# Minibinder variants against an AraC-type DNA-binding protein

The target was an AraC-type DNA-binding protein from Actinomycetes.

Target sequence: MAQPLQSYATSTAGGPTGTDSPATVTLCGAYELDQARTHPLLEDLPELVHLPAHLGRHPALRATVDLLAAELERPRLGTDAVVPALLDTLLLHILRAWLDEQRSSVTTAGWAAALNDPVTLAALQAIHRDAARPWTVATLAAEAGLSRAPFARRFATRLGQPPLTYLTWWRMTTAARLLRESDAPLRAIAARVGYASEFAFATAFKRQHGTAPGRYRRGA

Starting binder sequence: SRRRFFELAYSIEEAERFADAVERALGDRPALMVAIFIEPDGRQDTYYLASLGRFRRWLDARS

Here is the predicted structure of the unmutated complex.
């Protein structure tokens, strides 16, 4: 349930704005994280994600921000139910926009699943805890407490992609972070994300990131 | 059971007070912080910030 802090400001839209440029308004938000051992997906997010203003780039994000700001400026019947829903939607659209810019196949549904479904969360946590382990659908299902077929259906329904497709994405995302944060040899990074062959690693990495790992490390 | 905190801030000082209130409510518990600048022309710069400390450093850089 949402537990909003008391507002620190009221709208000044009707104030003496005619004497100066209209003021910038900042929507500030904080989302309490689950205190589970590892939050999936969050460990690879950069410490700062900036989604610059671009006309038409992220229309759903913009619309959600507009709806939320309007609700906060002019509360009315139902605001207490609408605001928490908009905040959840806002988080998902921010993550979707960032993932789209990373050319990721992970959907916004995957983030919702990670936050709200214990079965999908258990599998995601297993993958994030040890991406190098030779996971199969069966071993991931065991982590989630299900047999293979029901697990595969639930995971795909909630995340929008099959479990091993998600695993590959996570491995390549993790590899990109390791390439930028260390001088480790490519063979060592490949092994740390579960690839015995540097060639297979480089092929998968280029497919996901558009450039070979060595080039990726040298450039931004 | 996850808490969510939100507010419109019309100055950096108000955003700093928001951060103080979040810190009082959550202490050392982890939180995702977001700041969205809504410009008068409708442009929206969105910042996802991984922690309260990053949020405060970012506010300091903008003040």
């Amino acid at each position: 349930m949402a537990q909003p802090l008391q507002s620190y400001a009221t709208s000044t839209a009707g104030g003496p704005t005619g004497t100066d440029s209209p003021a910038t308004v900042t929507l500030c938000g904080a989302y309490e994280l689950d205190q589970a051992r590892t939050h999936p997906l969050l460990e690879d997010l950069p410490e700062l994600v900036h989604l610059p203003a671009h006309l038409g780039r992220h229309p759903a994000l913009r619309a959600t921000v507009d709806l939320l700001a309007a609700e906060l400026e002019r509360p009315r019947l139902g605001t207490d139910a609408v605001v928490p829903a908009l905040l959840d939607t806002l988080l998902l659209h921010i993550l979707r926009a960032w993932l789209d810019e990373q050319r990721s196949s992970v959907t916004t549904a995957g983030w919702a699943a990670a936050l709200n479904d214990p079965v999908t969360l258990a599998a995601l946590q297993a993958i994030h805890r040890d991406a190098a382990r030779p996971w199969t659908v069966a071993t991931l299902a065991a982590e989630a407490g299900l047999s293979r077929a029901p697990f595969a259906r639930r995971f795909a329904t909630r995340l929008g992609q099959p479990p091993l497709t998600y695993l590959t994405w996570w491995r390549m995302t993790t590899a990109a972070r390791l390439l930028r944060e260390s001088d480790a040899p490519l063979r060592a990074i490949a092994a740390r994300v579960g690839y015995a062959s540097e060639f297979a690693f480089a092929t998968a990495f280029k497919r996901q990131h558009g450039t070979a790992p060595g080039r990726y490390r040298r450039g931004a | 059971s996850r808490r969510r905190f939100f507010e419109l801030a019309y100055s950096i000082e108000e955003a700093e007070r928001f951060a103080d209130a979040v810190e009082r409510a959550l202490g050392d518990r982890p939180a995702l912080m977001v700041a969205i600048f809504i410009e008068p022309d409708g442009r929206q710069d969105t910042y996802y910030l991984a922690s309260l400390g990053r949020f405060r450093r970012w506010l300091d850089a903008r003040s």

All structures were predicted, and each outcome reflects a computed score for the modelled interface rather than a measurement.

## The N-terminal loop and second strand

The first design carried R3N. Binder R3 had formed a salt bridge and backbone hydrogen bonds with target E32. The variant ranked worse than the starting sequence, which remained the baseline. Asparagine kept the backbone bonds and replaced the salt bridge with a hydrogen bond, so a short, neutral side chain may have offered too little in exchange.

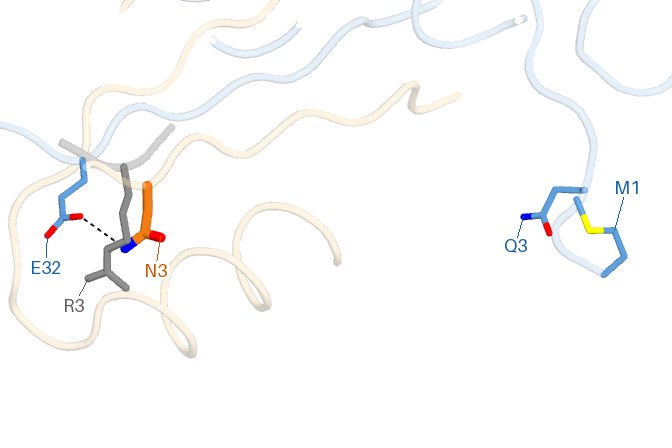
R3N near target M1, Q3 and E32, with the old side chain gray, the new one orange and target residues blue. Throughout, dashed lines are the polar contacts of just the one model drawn; the text counts only contacts that most of the models share.

E39Y altered a second-strand glutamate that lay against target T24 and hydrogen-bonded to it. Predicted binding was essentially unchanged, and the mutation was not kept. Tyrosine still touched T24 without the hydrogen bond, suggesting that this bond contributed little.

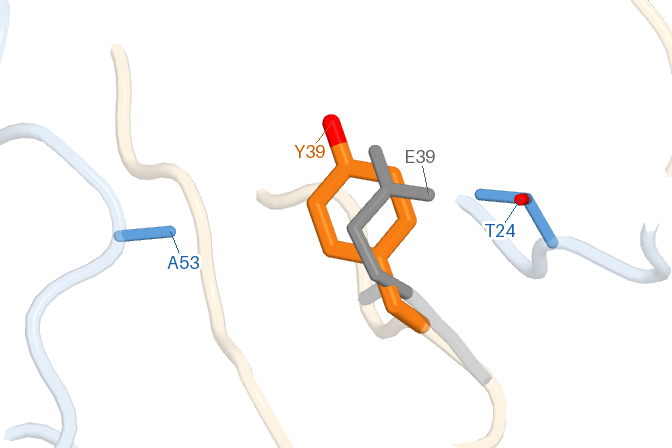
E39Y beside target T24 and A53.

## Aromatic residues along target T24 to A30

F5L and F18L were made together. Binder F5, in the first strand, contacted target A30, while F18, in the first helix, covered target C28, G29 and A30. The pair was far inferior to the baseline by the score. Binder L5 retained its contacts, but L18 no longer reached A30. Leucine probably covered these small target residues less well than a broad ring, although neither mutation was tested alone.

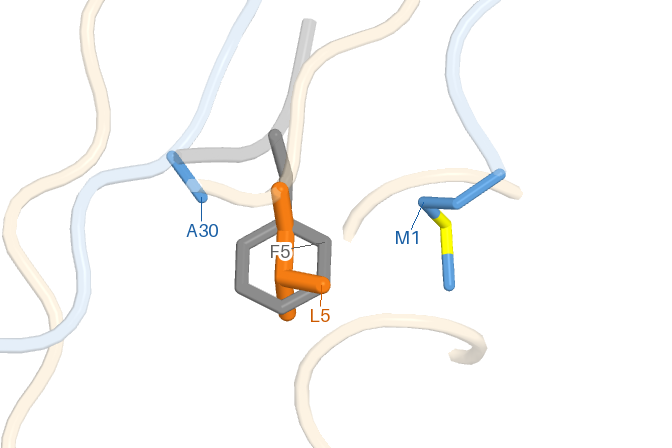
F5L near target M1 and A30, with the old binder laid onto the new pose.

In the second helix, F55V replaced a ring that rested on target C28. Predicted binding was weaker. Valine made no steady contact with the target, and although binder M33 moved from target A30 to C28, it apparently could not make up for the missing ring.

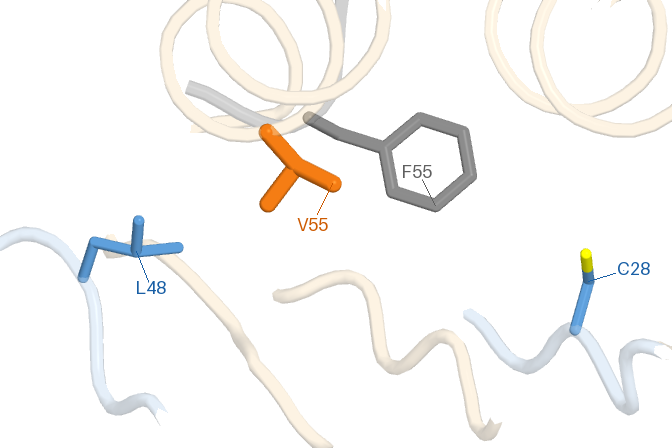
F55V with target C28 and L48.

F37D put an acid in place of a second-strand phenylalanine that touched target T24. The design ranked about level with the baseline and was not adopted. The pose shifted, and aspartate hydrogen-bonded to target Y8, T26 and H50, while binder L8 lost target L72 and E73, and binder I36 lost target V65. The polar gains may have been offset by the lost packing.

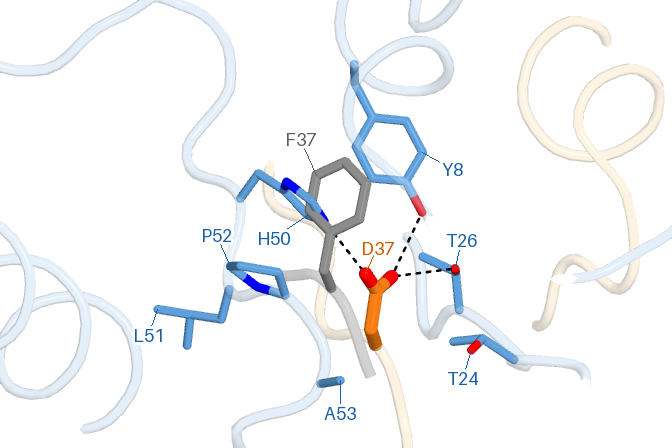
F37D among target Y8, T24, T26 and H50 to A53.

The next design combined R3Y, at the arginine paired with target E32, and F37V, at the ring on target T24. Predicted binding improved, and this became the baseline. Binder Y3 only grazed target L5, A30 and Y31, and V37 made similarly faint contact with target T24 to T26. These contacts did not explain the gain. Valine's preference for strands might have helped, but this comparison could not separate the mutations.

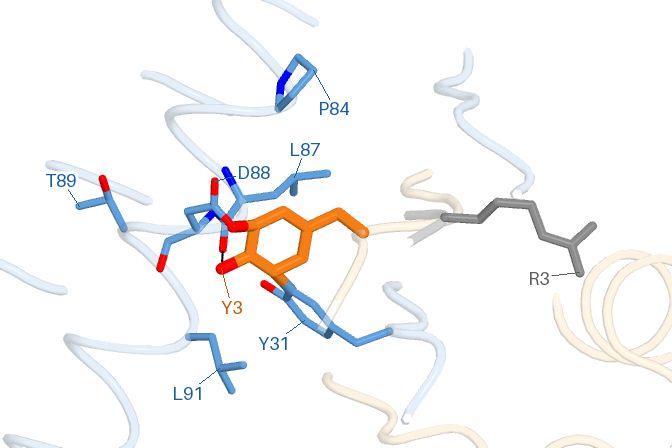
R3Y near target Y31, L87 and D88, with the old binder superimposed on the new pose.

## The first strand and the turn before the third

E7V changed a first-strand residue that bonded to target C28 through its backbone. It made no appreciable difference to the ranking, and E7 stayed. Valine preserved the backbone bond, which suggested that strand pairing mattered more here than the side chain.

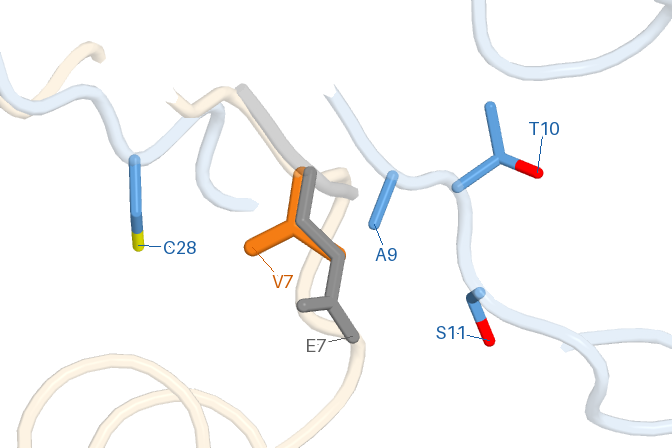
E7V alongside target A9, T10, S11 and C28.

P40V and R43A were introduced around the turn. Binder P40 had sat against target P22 and A23, whereas R43 only brushed target A53 and R62. Predicted binding was greatly reduced. V40 gained a backbone bond to A23 but lost P22, and A43 had no persistent target contact. Farther away, binder L8 and L32 lost some packing. Proline may have held the turn in shape, though a role for R43 could not be excluded.

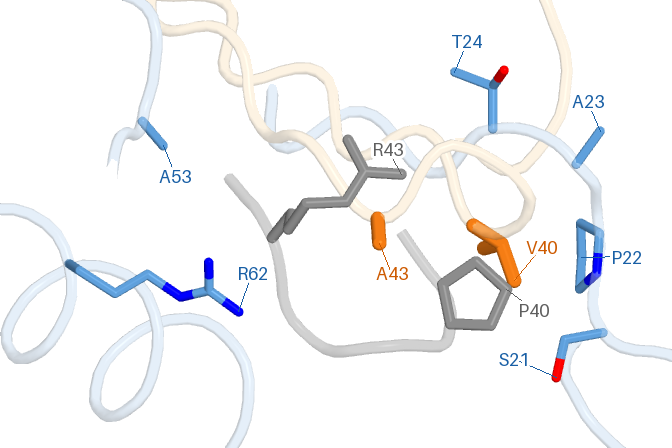
P40V and R43A with target S21 to T24, A53 and R62.

F6E placed a charge in the first strand, where the ring had contacted target L27, G29, Y31, L68, L87 and L90. The score hardly moved, and the baseline was retained. Glutamate lay against target A9, L72, V83 and L87. Despite its hydrophobic surroundings, the phenylalanine seemed to provide little net benefit.

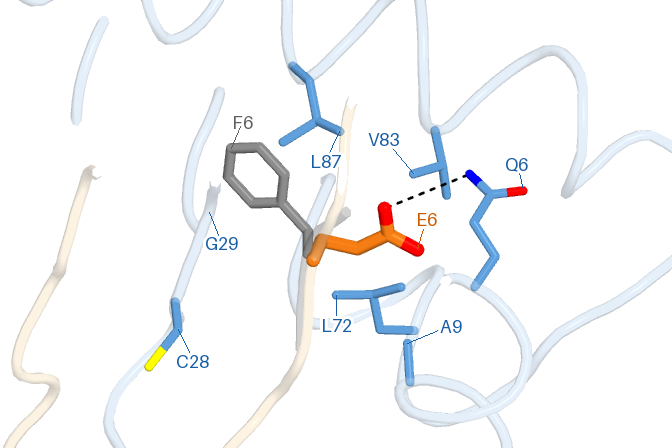
F6E near target A9, L72, V83 and L87.

## The third strand and second helix

Y48L replaced a third-strand tyrosine that touched target L45 and V49. The design was superior by the score, and Y48L joined R3Y and F37V in the baseline. Leucine kept the L45 contact and the backbone bond to V49, and also reached target I94. A compact side chain with no hydroxyl to accommodate probably suited this aliphatic patch better.

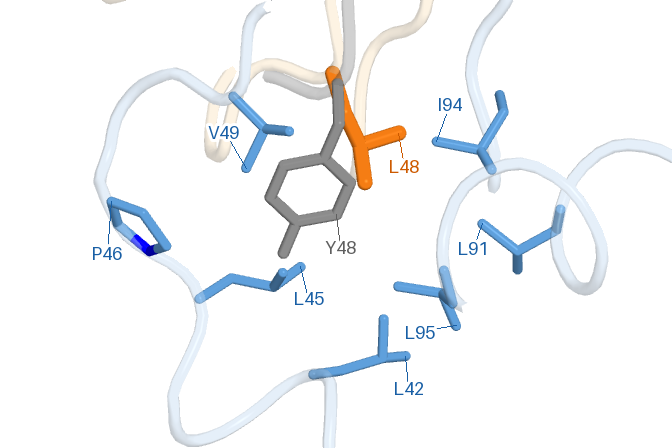
Y48L among target L42, L45, V49, L91, I94 and L95.

T46F was paired with R54D. Binder T46 had packed against target L51 and I94, and R54, in the second helix, against target E47 and L48. Together the mutations were expected to reduce affinity. F46 exchanged I94 for target L61 and V65, while D54 brought a negative charge close to E47. Repulsion was a plausible cause, but the bulk of the ring could also have contributed.

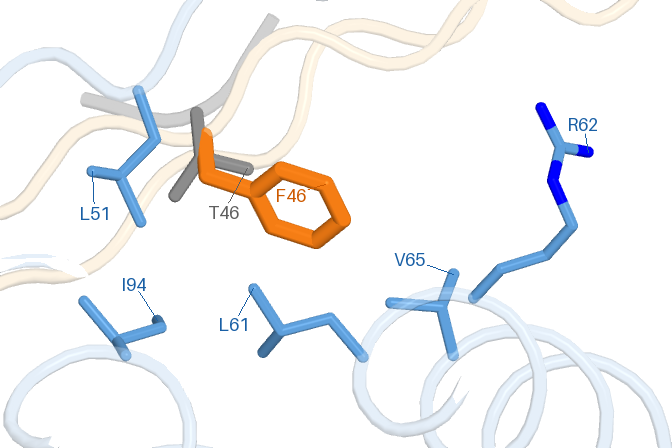
T46F with target L51, L61, R62, V65 and I94.

## The N-terminal segment and central strand pairing

Another design carried F6N and I38V. Binder F6 had contacted target L27, G29, Y31 and L87, while I38 touched target V65 and paired with the backbone of target V25. This variant ranked far worse than the baseline. The pose shifted, both new residues made only glancing contacts, and the bond to V25 disappeared. Disturbed strand pairing may have been responsible, though it could not be assigned to either mutation alone.

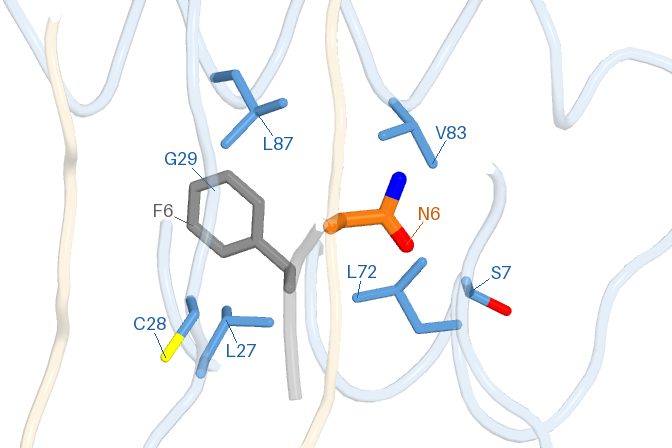
F6N near target L27, C28, G29, L72, V83 and L87.

Y3R restored the starting residue in place of a tyrosine that by now lay against target Y31 and D88. Predicted binding stayed about the same, so Y3 was kept. Arginine recovered its salt bridge and backbone bonds with target E32. The two large side chains thus appeared interchangeable, pointing to F37V as the likelier source of the earlier joint gain, although Y48L had since been added.

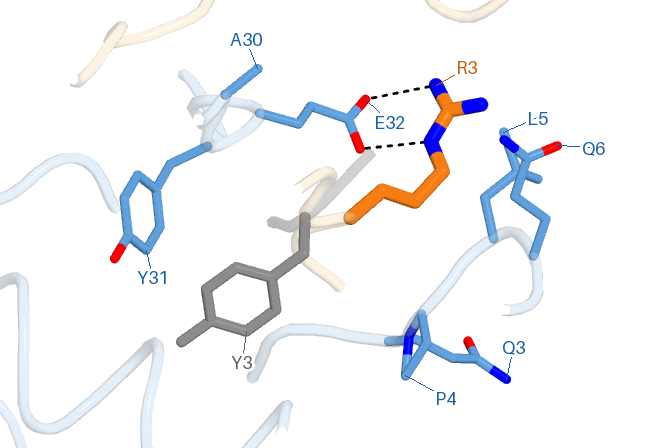
Y3R beside target Q3 to Q6, A30, Y31 and E32.

F6A trimmed to a methyl group the side chain that met target L27, G29, Y31 and L87. Predicted binding was stronger, and the mutation was carried forward. Alanine touched target L72 and L87, while binder Y3 gained a backbone hydrogen bond to target E32, and binder F5 and L32 reached target L5 and Y31, respectively. Removing the ring may have let the neighboring strands settle more closely.

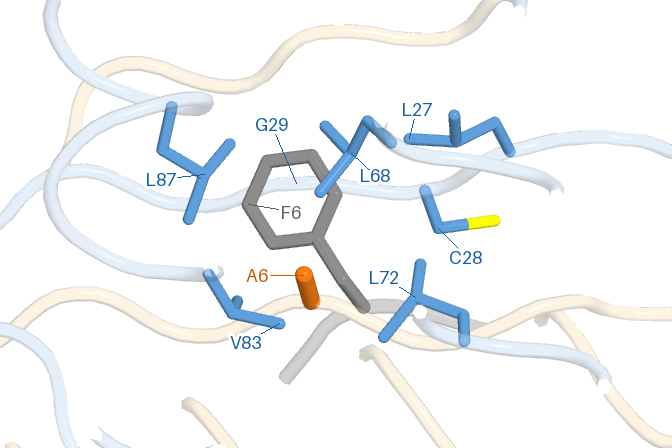
F6A among target L27, G29, L68, L72, V83 and L87.

R4V removed a first-strand arginine that rested on target Y31 and formed a salt bridge with target D88. Predicted binding fell sharply, and R4 was retained. Valine touched only target P84, and binder F5 and A6 lost their contacts with target L5 and L87, respectively. The reach and charge of arginine probably anchored this end of the strand.

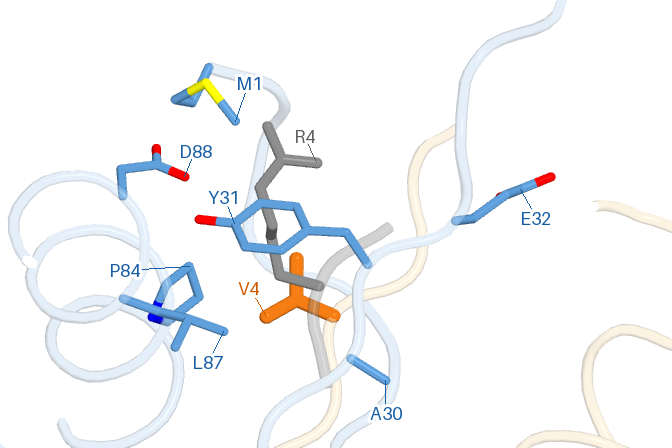
R4V near target Y31, P84, L87 and D88.

## The whole interface

The best design carried R3Y, F6A, F37V and Y48L, and ranked far better than the start.

Final binder sequence: SRYRFAELAYSIEEAERFADAVERALGDRPALMVAIVIEPDGRQDTYLLASLGRFRRWLDARS

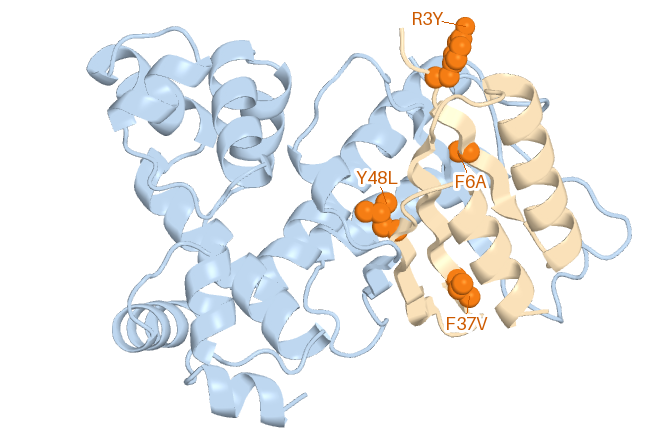
The final complex, with the target pale blue, the binder pale orange and side chains that differ from the start as orange spheres.

The predictions favored a binder whose strands paired with the target backbone along V25 to L33 and E47 to L51. Within that framework, they favored arginine at binder position 4 opposite target D88, a large hydrophobic residue at 55 against target C28, and leucine at 48 beside target L45 and I94. Keeping binder F5 with F18, P40 with R43, and T46 with R54 was also preferred, although these were tested only as pairs.

Smaller sometimes did better: alanine outranked phenylalanine at binder position 6, and valine probably did so at 37. Position 3 accepted arginine or tyrosine but fared worse with asparagine, while 7 and 39 tolerated the substitutions tried. The predictions argued against shortening binder R4 or F55 and, less certainly, against placing an acid beside target E47 or disturbing the backbone pairing at binder I38.